Mutating a minibinder against a Patescibacteria acetyltransferase

Target, an acetyltransferase from the Patescibacteria group (possibly a single domain): MRIGQDSIIGYRAFLDGRAPLIIGDHVDIASEVMIYNSEHDLADPGFTATNSPVKIGDYVFIGPRAIIMPGVTVGRGAVIAGGAVVTKDVPEFTIVAGVPAKPIGERSNTHPEYRLGRARLFQ

Starting binder, 69 residues: QELPSILRIDASDPNKSYAMQLEYDADGRVRAIHLRDADGREFVATYDTPNTLVGRVGDQVVRIAVENV

A model of the two together, with the target as the first chain:
């Protein structure tokens, strides 16, 4: 499991590291977000677990109580609305919402350079 | 190489969130978690019990459950 610089993790977040989980820089993960990277295949007669890596790009915002399903890549600058269930890859700077999550718009700032933490006292 | 782990974040104040960086030992297990609060205060969570890291800054307490797989 890797968490990038200036990435903020909310209260009661669940981060599954049973497969590779990469969280980029300047990622804002709100409260009660769940990220899974292991699941069972209901069509498999053996009902075996499948491990599928998850990648969260830089400057992604994940709203409260959102769920990221195994094998999903969330592109740089994407926005996951609160309560969304993300079952498919999300393109860069795309806003997705709902269950299952679907595109509802595009992020206006395509050149983010912000920091989520406070500026250091002597910068 | 980092070993598989599951993290569950619990804090004394549910309205607080933290920047995090994981520190791994030579065996690839989580040894410590470096945190920064919204005020820019930096602190370190270390094991209190075999499965829980605890960090303190001011009056804040952060508990992080770690399941090493």
């Amino acid at each position: 499991m890797r968490i990038g610089q200036d990435s903020i993790i909310g209260y009661r977040a669940f981060l599954d590291g049973r497969a590779p989980l990469i969280i980029g820089d300047h990622v804002d993960i709100a409260s009660e977000v769940m990220i899974y990277n292991s699941e069972h295949d209901l069509a498999d007669p053996g009902f075996t677990a499948t491990n599928s890596p998850v990648k969260i790009g830089d400057y992604v915002f994940i709203g409260p109580r959102a769920i990221i399903m195994p094998g999903v890549t969330v592109g740089r600058g994407a926005v996951i609305a609160g309560g969304a269930v993300v079952t498919k890859d999300v393109p860069e700077f795309t806003i997705v919402a709902g269950v299952p999550a679907k595109p509802i718009g595009e992020r206006s700032n395509t050149h983010p350079e912000y920091r989520l933490g406070r500026a250091r006292l002597f910068q | 190489q980092e070993l598989p782990s599951i993290l569950r974040i619990d804090a004394s104040d549910p309205n607080k969130s933290y920047a995090m960086q994981l520190e791994y030992d030579a065996d690839g297990r989580v040894r410590a978690i470096h945190l920064r609060d919204a005020d820019g205060r930096e602190f370190v969570a270390t094991y209190d019990t075999p499965n829980t890291l605890v960090g303190r800054v001011g009056d804040q307490v952060v508990r992080i459950a770690v399941e090493n797989v």

The site comprised the strands and loops from target M1 to R18, together with S31, G117 and R120. All structures and binding outcomes here came from computational prediction, not measurement. Each round was compared with the template, the best design up to that point. The first template was the starting binder, which the model could not place confidently on the target.

Round 1. R36M, in the binder's third strand, reduced predicted binding. It exchanged a positive side chain for a nonpolar one, but neither version docked reliably, so contacts could not explain the loss.

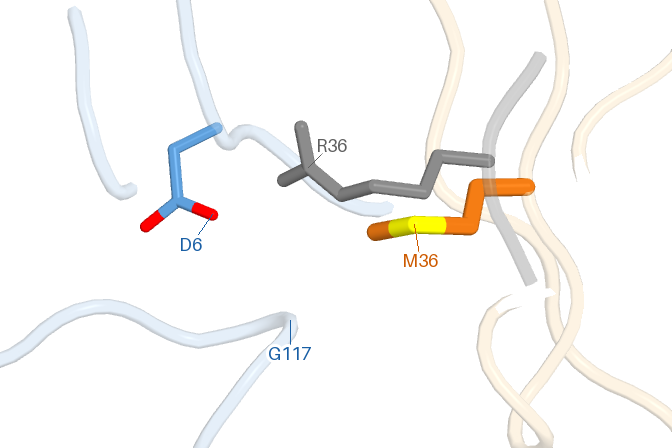
R36M near target D6 and G117, with the old side chain gray, the new one orange and target residues blue. Throughout, dashed lines are the polar contacts of just the one model drawn; a bond that most other predictions lack is treated as absent in the text.

Round 2. L7A, in the first strand, was expected to hurt. Alanine removed most of a hydrophobic side chain, though with both poses uncertain, no particular contact could be blamed.

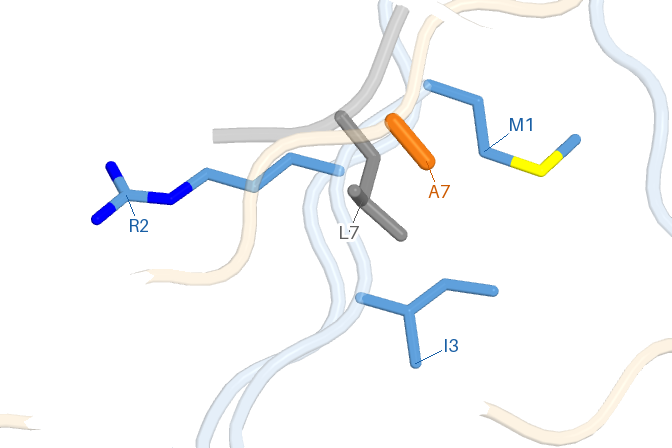
L7A near target M1, R2 and I3, with the old binder laid onto the new pose.

Round 3. With Q21W, in the second strand, predicted binding was reduced. A large aromatic ring replaced a polar amide, and the binder's placement remained too uncertain to show why this mattered.

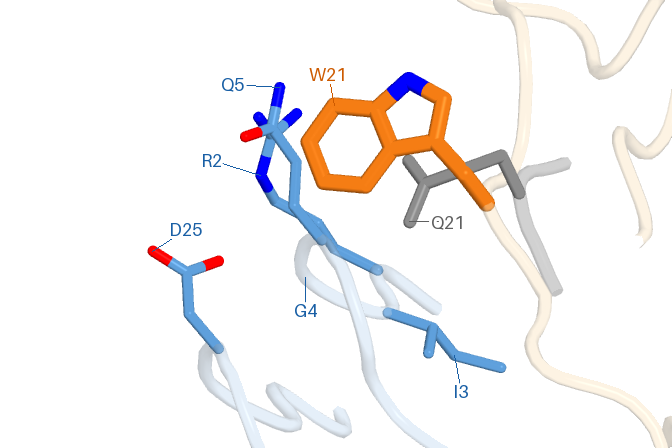
Q21W near target R2, I3, G4 and Q5.

Round 4. D10E, in the first strand, improved predicted binding and entered the template. The binder now had a credible pose. Its E10 kept the negative charge on a longer side chain but made no consistent target contact, leaving the gain unexplained.

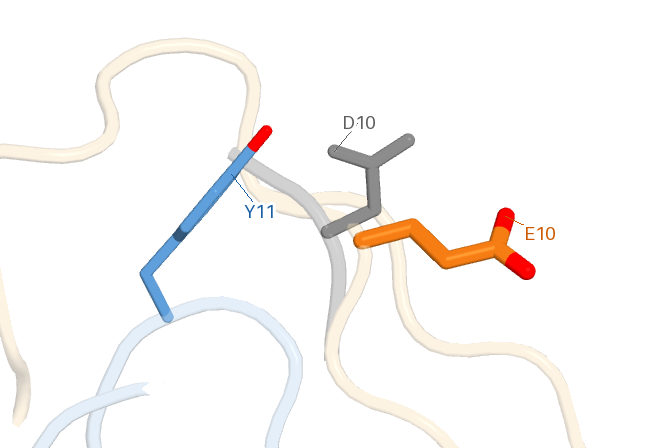
D10E near target Y11.

Round 5. S17W, in a binder loop, was expected to hurt greatly. The serine had hydrogen-bonded to target R120, and with tryptophan the pose became unreliable. The bulky ring probably could not fit where a small hydroxyl had sat.

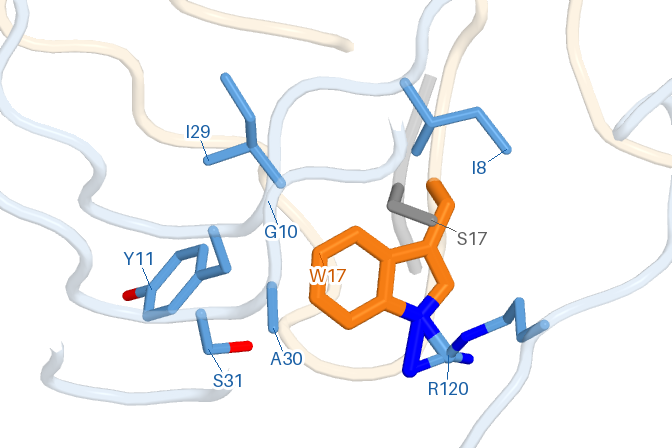
S17W near target I8, G10, Y11, S31 and R120.

Round 6. S5V, in the loop before the first strand, greatly improved predicted binding and was kept. Both residues made a backbone hydrogen bond with target G17, but valine also packed against target M1. Covering that methionine with a nonpolar side chain was the likely benefit.

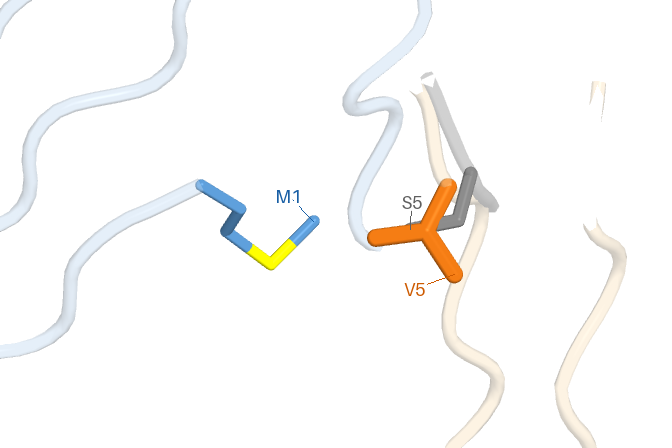
S5V beside target M1.

Round 7. Y24L, in the second strand, sharply reduced predicted binding. The tyrosine had hydrogen-bonded to the backbone of target M1, and the leucine variant had no dependable pose. Leucine lacks both the hydroxyl and the ring, so either loss may have mattered.

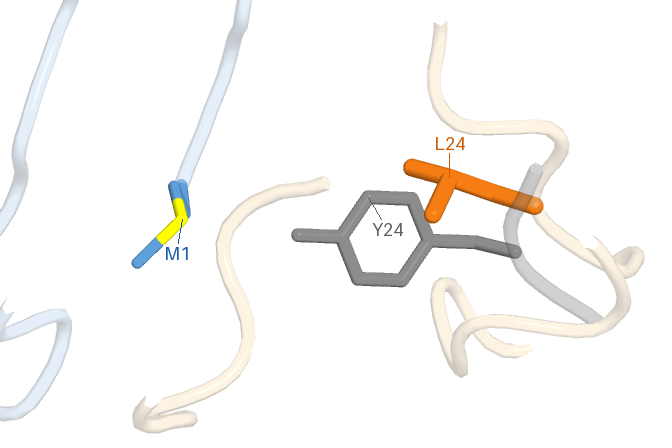
Y24L beside target M1.

Round 8. Together, the loop mutations K16W and D39Q were expected to hurt. Binder K16 had only grazed target Y11, whereas tryptophan packed against it and made a backbone hydrogen bond with it. Position 39 had no lasting target contact in either form. The added contacts did not explain the decline, and neither mutation could be singled out.

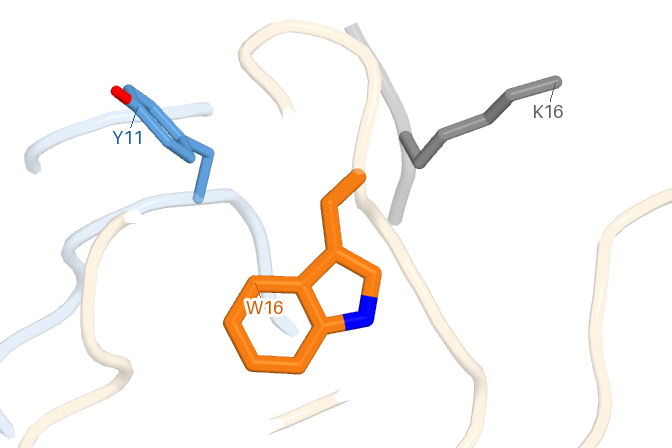
K16W beside target Y11.

Round 9. Predicted binding fell steeply with L7E in the first strand and S17Q in a loop. Binder L7 had packed against target M1 and shared a backbone hydrogen bond with target L15, while S17 in this template merely brushed target I8, I9 and G10. The variant could not be placed with confidence. A charge beside the methionine, a larger loop residue, or both could have been responsible.

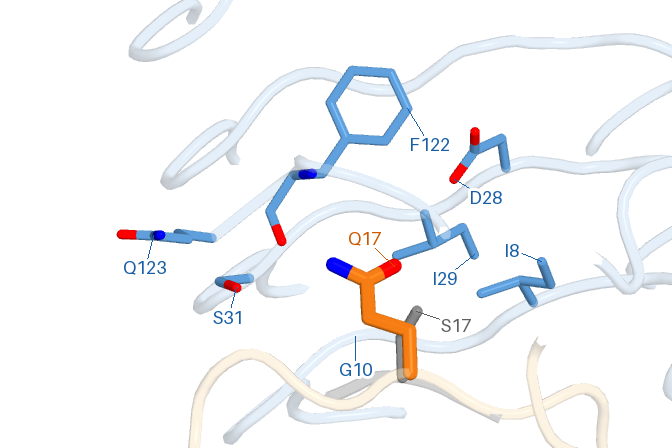
S17Q near target I8, G10, D28 and S31, with the variant laid onto the earlier design's pose.

Round 10. I6L, in the first strand, reduced predicted binding. Leucine retained isoleucine's packing on target F14 and R18 and added target D16, while binder L7 gained packing on target L15. The contacts therefore offered no clear cause. Isoleucine branches at its beta carbon, a shape that favors strands, and losing this may have been the cost.

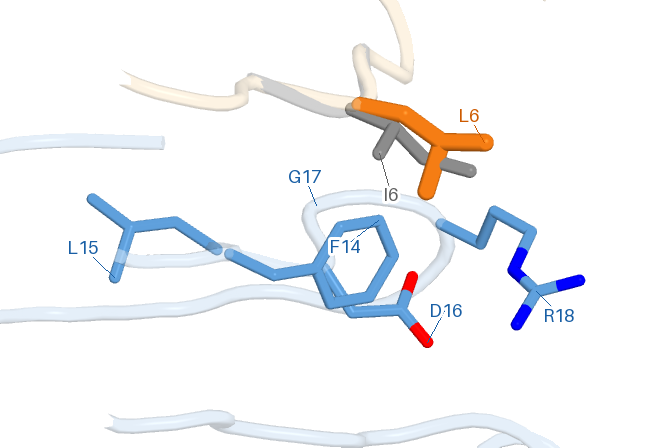
I6L near target F14, D16 and R18.

Round 11. A11Y, in the first strand, was expected to help and joined the template. Alanine had scarcely reached target Y11. The new tyrosine packed against target I9, G10 and Y11 and hydrogen-bonded to the backbone of target I9, while the binder's own I9 gained packing on target R12. A ring with a polar tip seemed to suit this mix of nonpolar surface and accessible backbone.

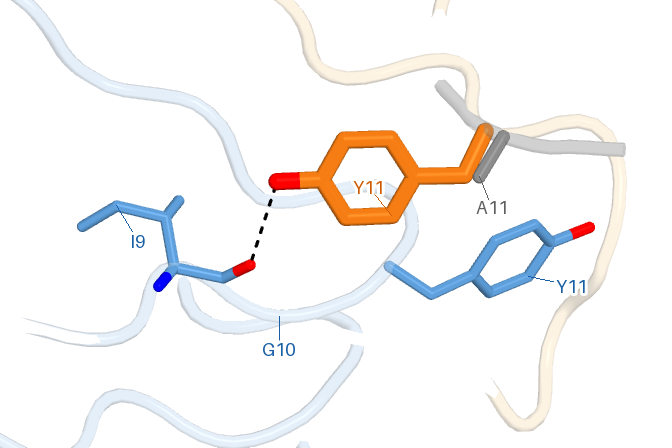
A11Y beside target I9, G10 and Y11.

Round 12. L22I in the second strand and V69P at the C-terminus improved predicted binding, and both were carried forward. Binder residue 22 packed against target M1 and I3 before and after, as residue 69 did against target R18. Better strand preference or a stiffer tail might have helped, but the unchanged contacts could not assign the credit.

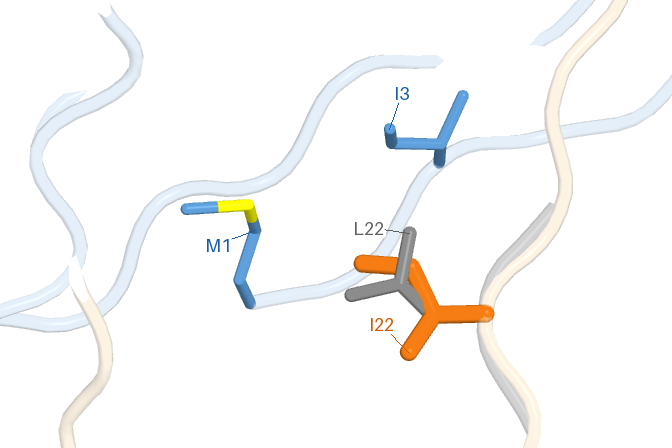
L22I beside target M1 and I3.

Round 13. I6V, in the first strand, left predicted binding essentially unchanged, and the template kept isoleucine. Valine maintained the packing on target F14 and R18 and added target D16. Since leucine had touched the same residues and fared worse, the beta branching shared by valine and isoleucine appeared to matter more than size.

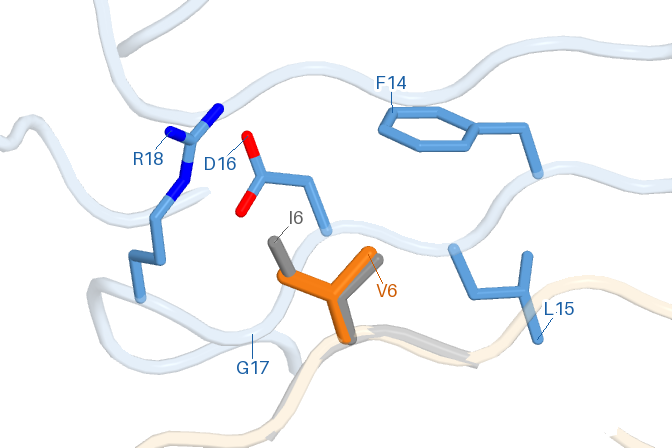
I6V near target F14, D16 and R18.

Round 14. L7R, in the first strand, was expected to hurt severely. Leucine had packed against target M1 and made a backbone hydrogen bond with target L15, but arginine left no trustworthy pose. Read alongside the alanine and glutamate variants, this suggested a need for an uncharged, hydrophobic side chain of some bulk.

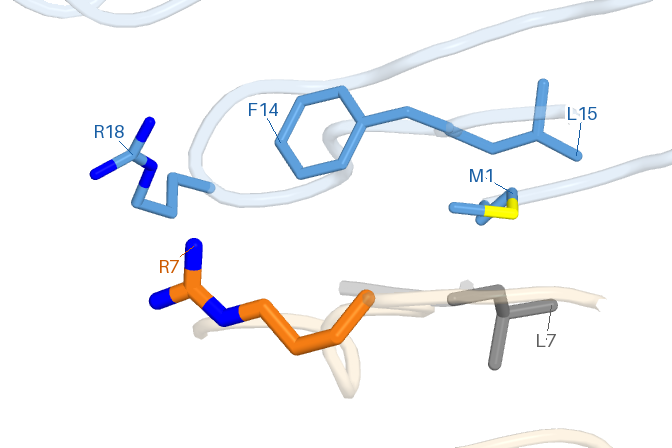
L7R near target M1, F14, L15 and R18, with the variant laid onto the earlier design's pose.

Round 15. Combining L7M in the first strand with S17E in a loop greatly reduced predicted binding. Methionine preserved leucine's contacts with target M1 and L15. Glutamate lost serine's hydrogen bond to target R120, packed against target I8 and lay near the similarly charged target D28. A new salt bridge between binder E10 and target R12 did not compensate. The lost bond and charge repulsion were plausible causes, although neither mutation was tested alone.

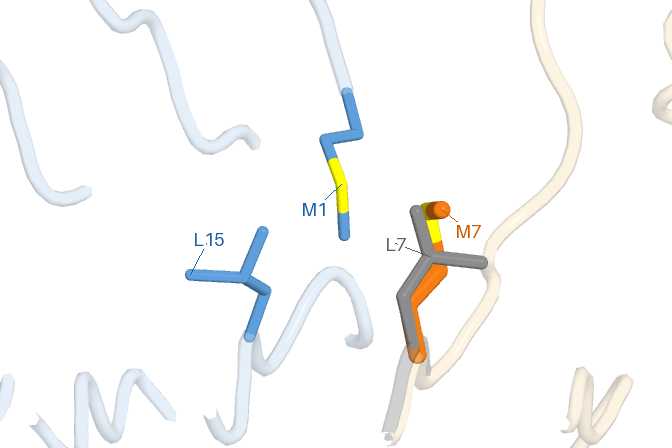
L7M beside target M1 and L15.

Round 16. With I9M, in the first strand, predicted binding stayed about the same, and the mutation was not adopted. Both residues packed against target I9, R12 and A13 and made backbone hydrogen bonds with R12 and A13. Methionine also reached target L15, and binder Q21 gained hydrogen bonds to the backbone of target I3 and G4. The position apparently accepted either hydrophobic side chain.

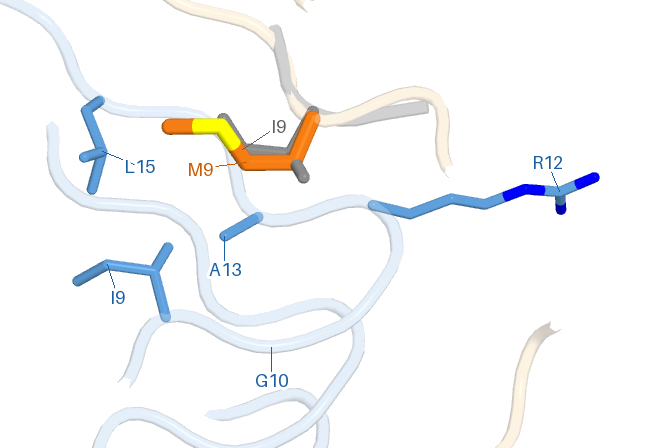
I9M near target I9, R12, A13 and L15.

The best design was the template from round 12, carrying S5V, D10E, A11Y, L22I and V69P. It had a confidently modelled interface and far better predicted binding than the starting binder.

Final binder: QELPVILRIEYSDPNKSYAMQIEYDADGRVRAIHLRDADGREFVATYDTPNTLVGRVGDQVVRIAVENP

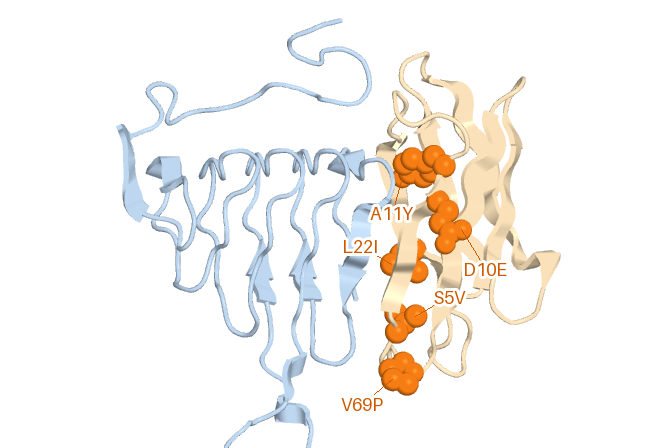
The final complex, with the target pale blue, the binder pale orange and side chains that differ from the start shown as orange spheres.

Overall, the predictions favored a binder that paired its backbone with the target's. Binder V5, L7 and I9 hydrogen-bonded along target G17, L15, A13 and R12, while binder Y18 and M20 paired with target I9 and S7. Binder E2 and R36 added salt bridges to target R2 and D6, respectively.

Around target M1 and I3, the predictions favored hydrophobic binder side chains: V5, L7, M20 and I22. Binder position 6 did best with isoleucine or valine against target F14 and R18, and position 9 accepted isoleucine or methionine. Tyrosines at binder positions 11 and 24 reached the backbone of target I9 and M1, a small serine at 17 suited target R120, and glutamate was preferred to aspartate at 10.

The predictions argued against alanine or a charge at binder position 7, leucine at 6 or 24, and larger residues at 17, although some of that evidence came from paired mutations. Extra contacts alone were no guarantee of better predicted binding.